A tryptophan lay at one edge of the helical site on this target, an ECF-subfamily RNA polymerase sigma-70 factor from Pedobacter. Beside it ran a hydrophobic strip flanked by acidic residues. The binder was a nanobody, and both chains were numbered sequentially. All structures and binding outcomes here came from prediction, not measurement.

Target: MRSPTLLNERELLLLLKQGDDDAFEEIYHLYSHRLYSNLLKLVKSDDLAMDLLQDLYIKLWNNRSSIDVDKSIRSYLFSIAKNLAIDFFRRAARESNLQNHLITVGTELYNHVDDVLFHKETAVVLNKAIMALPPQQQKIFNLCKIEGRSYQEVALILGISPATVGNQLVKALRSVRAVMMNSQDALIIIVSLILTRGIK

Starting nanobody: QVQLVESGGGLVQAGGSLRLSCAASGSFGRPWGMGWYRQAPGKQRELVATIDRRRSTYYADSVKGRFTISRDNAKNTVYLQMNSLKPEDTAVYYCRHLILYDGDLVIYWGQGTQVTVSS

Initially, the binder's CDR3 lay against the target's I58 and W61, and its CDR1 against F24 and Y28. CDR2 stretched from the target's E25 to M50, while binder R45 and R96 formed salt bridges in the target's D47/D51 patch.

Round 1 changed R to W at position 53, Y to H at 58 and G to P at 103, and predicted affinity was far lower. No reliable pose emerged. The binder had given up R53's salt bridge to target E25, and proline may have distorted the backbone that hydrogen-bonded to target W61 and R64.

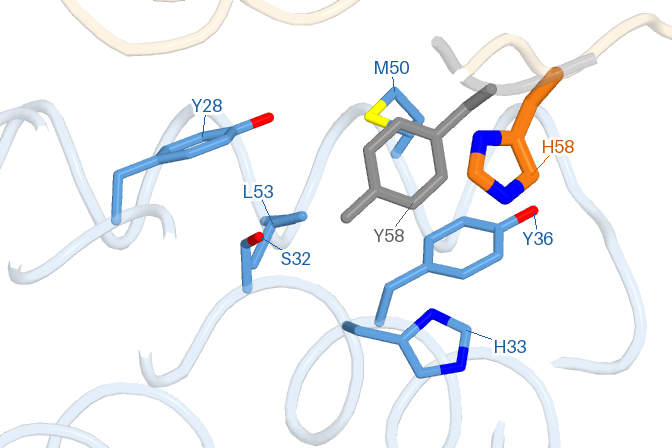
Y to H at binder position 58 near target S32, Y36 and M50, with the old side chain gray, the new orange and target residues blue. In every panel, a dashed line is a polar contact in that particular model; the text follows the consensus of the predictions, so the two can differ.

Round 2 combined G to A at position 33, Y to F at 58 and D to E at 104, and outperformed the start in silico, becoming the current lead. Binder F58 lost the hydrogen bond to target S32 but nestled against S32, H33, Y36 and M50, suggesting the hydroxyl was dispensable. The other new side chains only grazed the target.

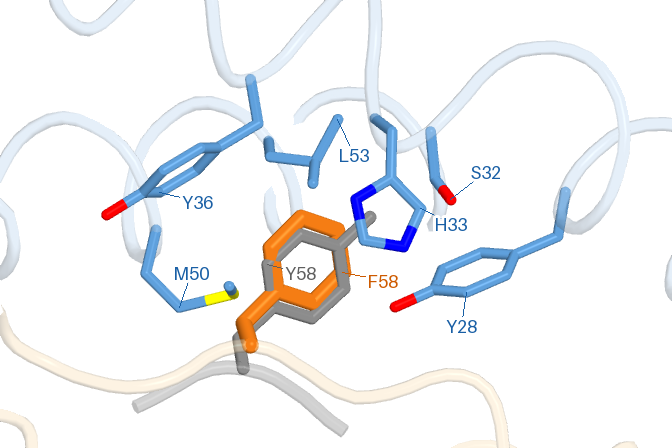
Y to F at position 58 among target S32, H33, Y36 and M50.

With R to D at position 30, R to Y at 54 and G to S at 103, round 3 sent computed binding sharply down. The model could not place the binder convincingly. Both arginines had paired with target acids (D21, E25 and E26), and the new aspartate may have added repulsion.

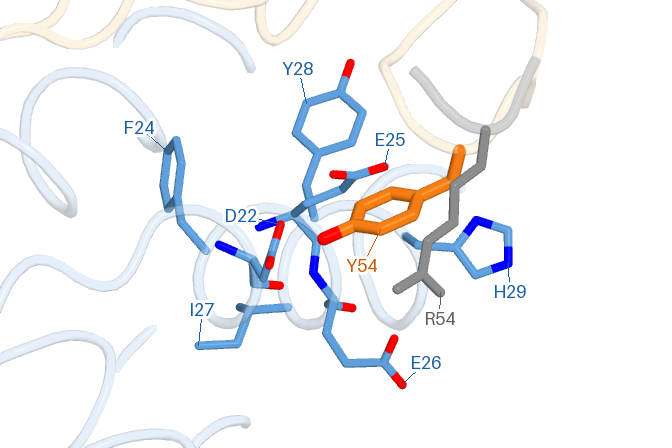
R to Y at position 54, laid onto the earlier pose, near target E25, E26 and H29.

Round 4 tried R to S at position 54, F to D at 58 and I to Y at 107, and was expected to hurt badly. Again no trustworthy pose formed. Binder R54's salt bridges were forfeited, and a carboxylate probably suited the surface around target Y36 and M50 poorly.

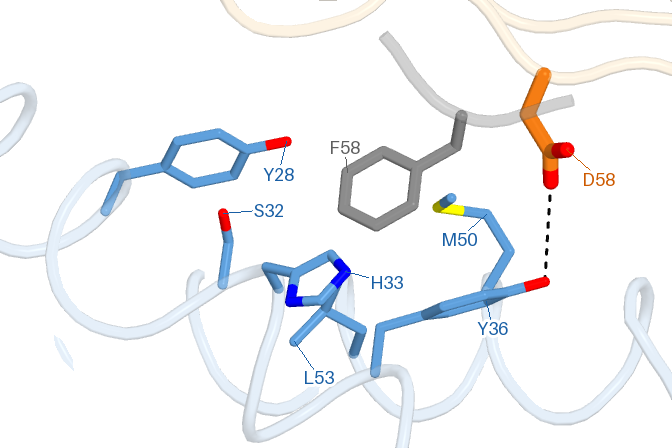
F to D at position 58 near target Y36 and M50.

In round 5, W to Y at position 32 and S to Y at 56 left predicted affinity about level, so neither was kept. Binder Y32 still met target F24 and E25 but lost Y28. Binder Y56 traded a hydrogen bond to target H33 for contact with H29 and H33.

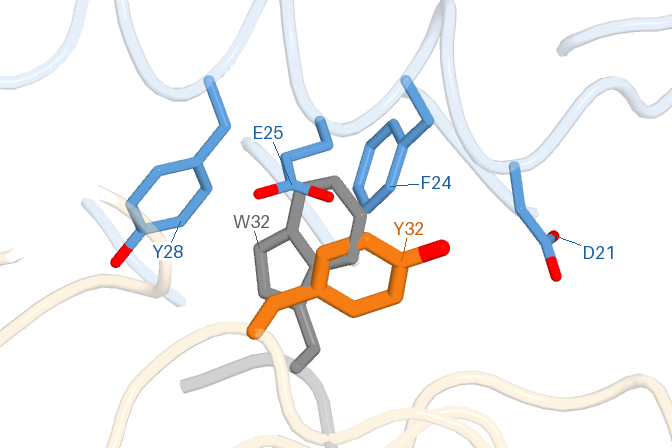
W to Y at position 32 beside target F24, E25 and Y28.

Round 6 brought L to R at position 100 and L to V at 105; computed binding went up, and both joined the current lead. Binder R100 retained contact with target W61 and added salt bridges to D21 and E25, plausibly suiting a spot where aromatic and acidic residues met. The smaller V105 held target I58 and W61 but lost F24 and N62.

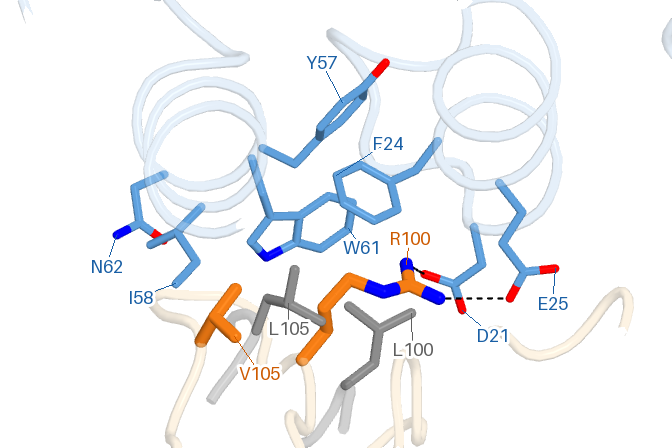
L to R at position 100 and L to V at 105, near target D21, E25, I58 and W61.

Round 7 changed P to I at position 31, W to F at 32 and I to L at 107. Predicted affinity was higher, and this became the current lead. Binder F32 settled against target D21, F24 and E25, while A33 took over contact with target Y28. Binder L107 rested on target Q54 and I58, where isoleucine had only brushed I58. I31 made no lasting contact, and the credit could not be divided.

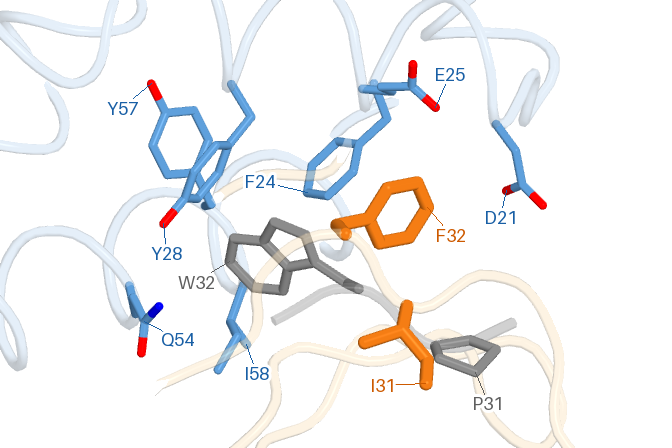
W to F at position 32 and P to I at 31, near target F24, E25 and Y28.

F to D at position 32, D to L at 52 and R to G at 54 made round 8 underperform in silico. Glycine erased the salt bridges to target E25 and E26, and leucine lost the hydrogen bond to target H29. Binder D32 hydrogen-bonded to target Y28 but brought negative charge toward an acidic patch.

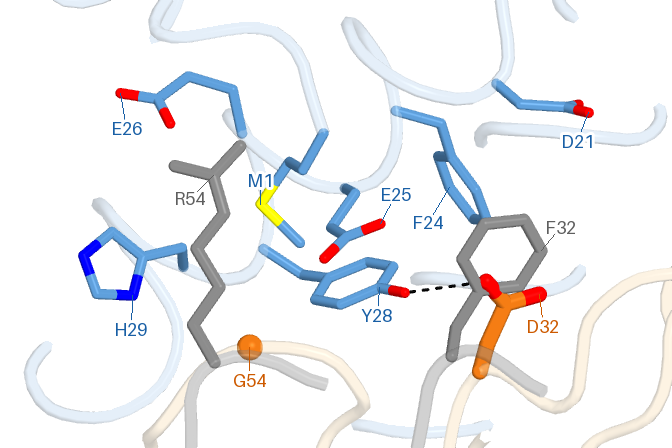
R to G at position 54 and F to D at 32, near target E25, E26 and Y28.

Round 9, with F to L at position 32, G to E at 103 and V to A at 105, left computed binding essentially unchanged. Binder L32 and A105 both reached target F24, and E103 gained a salt bridge to target R64. That did not displace the current lead.

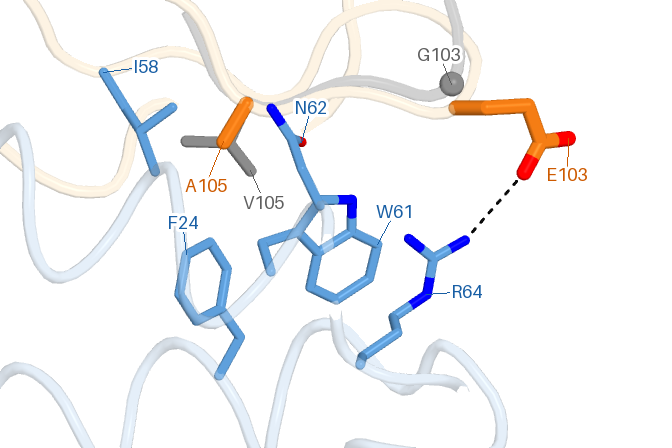
V to A at position 105 and G to E at 103, near target W61 and R64.

Round 10 introduced F to H at position 58, L to N at 98 and R to N at 100, and predicted affinity was much lower. Binder N98 hydrogen-bonded to target Q54 but abandoned Y28 and I58, while N100 lost the salt bridge to target D21. H58 kept most of its neighbours, though it probably offered them a less hydrophobic face.

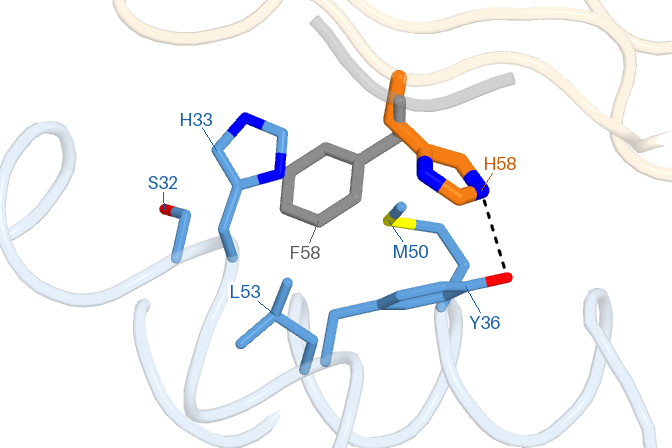
F to H at position 58 beside target H33, Y36 and M50.

In round 11, R to K at position 30 and V to S at 106 made no real difference in silico and were dropped. Lysine preserved the salt bridges that arginine now made to target D22 and E25, and serine merely skimmed target I58.

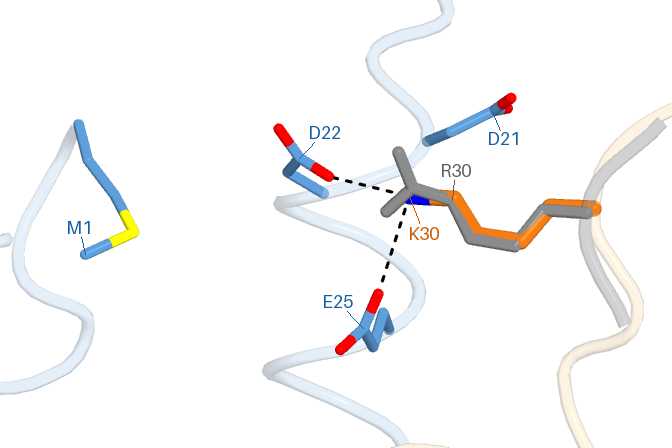
R to K at position 30 near target D21, D22 and E25.

Round 12 changed R to K at position 54, F to L at 58 and G to D at 103. Computed binding held steady, and the current lead stayed. Lysine paired with target E26 though not E25, leucine still covered target Y36 and M50, and aspartate kept the backbone hydrogen bond to target W61.

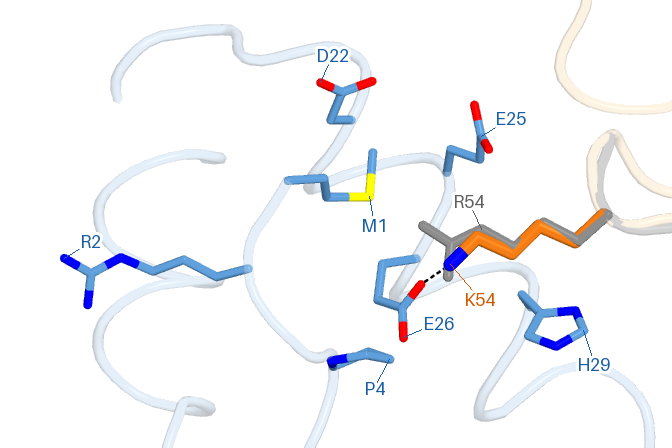
R to K at position 54 near target E25, E26 and H29.

Round 13, with R to G at position 30, R to Y at 100 and E to S at 104, was expected to hurt. Binder Y100 lay against target F24 and W61 and hydrogen-bonded to E25, but the arginines' salt bridges to target D21, D22 and E25 vanished. Lost charge pairing seemed the likeliest cause.

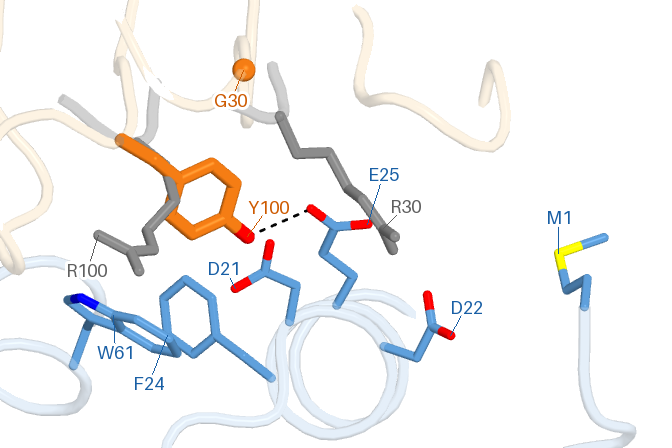
R to Y at position 100 and R to G at 30, near target D21, D22, E25 and W61.

After R to P at position 53, L to F at 98 and L to M at 107, round 14 underperformed heavily in silico. Binder F98 touched more of the target's hydrophobic strip, but P53 lost the salt bridge to target E25, and M107 let go of target I58. Proline may also have strained CDR2; the contacts alone hardly explained so large a fall.

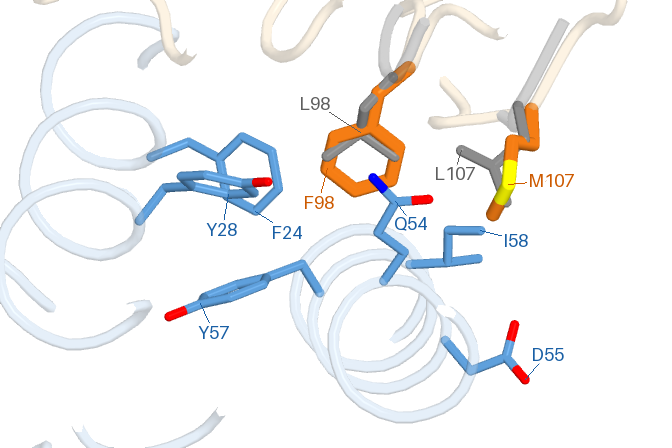
L to F at position 98 and L to M at 107, near target Y28, Q54 and I58.

Round 15 paired R to K at position 54 with F to Y at 58, and predicted affinity was much the same, so neither was adopted. Lysine again held target E26. Tyrosine hydrogen-bonded to target Y36 and D46 but gave up S32, H33 and M50.

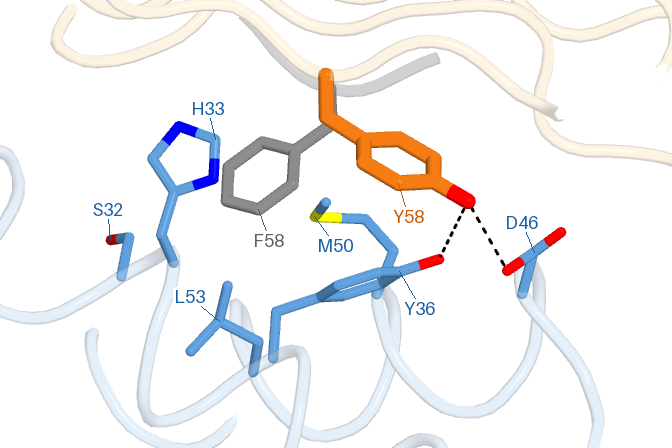
F to Y at position 58 near target Y36, D46 and M50.

The best design was that of round 7, which also carried the changes from rounds 2 and 6. Its modelled interface was confident, and its predicted affinity far exceeded the start's.

Final nanobody: QVQLVESGGGLVQAGGSLRLSCAASGSFGRIFAMGWYRQAPGKQRELVATIDRRRSTFYADSVKGRFTISRDNAKNTVYLQMNSLKPEDTAVYYCRHLIRYDGEVVLYWGQGTQVTVSS

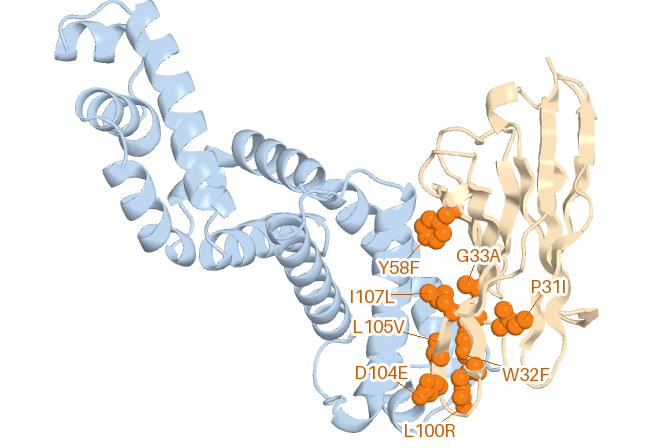
The final complex, target pale blue and binder pale orange, with side chains that differ from the start as orange spheres.

The predictions favored positive charge at binder positions 30, 53, 54 and 100, facing the target's D21, D22, E25 and E26, with lysine tolerated at 30 and 54. They favored moderately sized hydrophobic side chains at binder 32, 98, 105 and 107, along the target's F24, Y28, I58 and W61. Binder 58, over target Y36 and M50, suited phenylalanine and accepted leucine or tyrosine. Binder R45 and R96 held the other acidic patch but were never varied.

Since changes always came in groups, the warnings were inferences. The predictions disfavored stripping positive charge from those loop positions, aspartate at binder 30, 32 or 58, histidine at 58, asparagine or phenylalanine at 98, and proline at 53 or 103.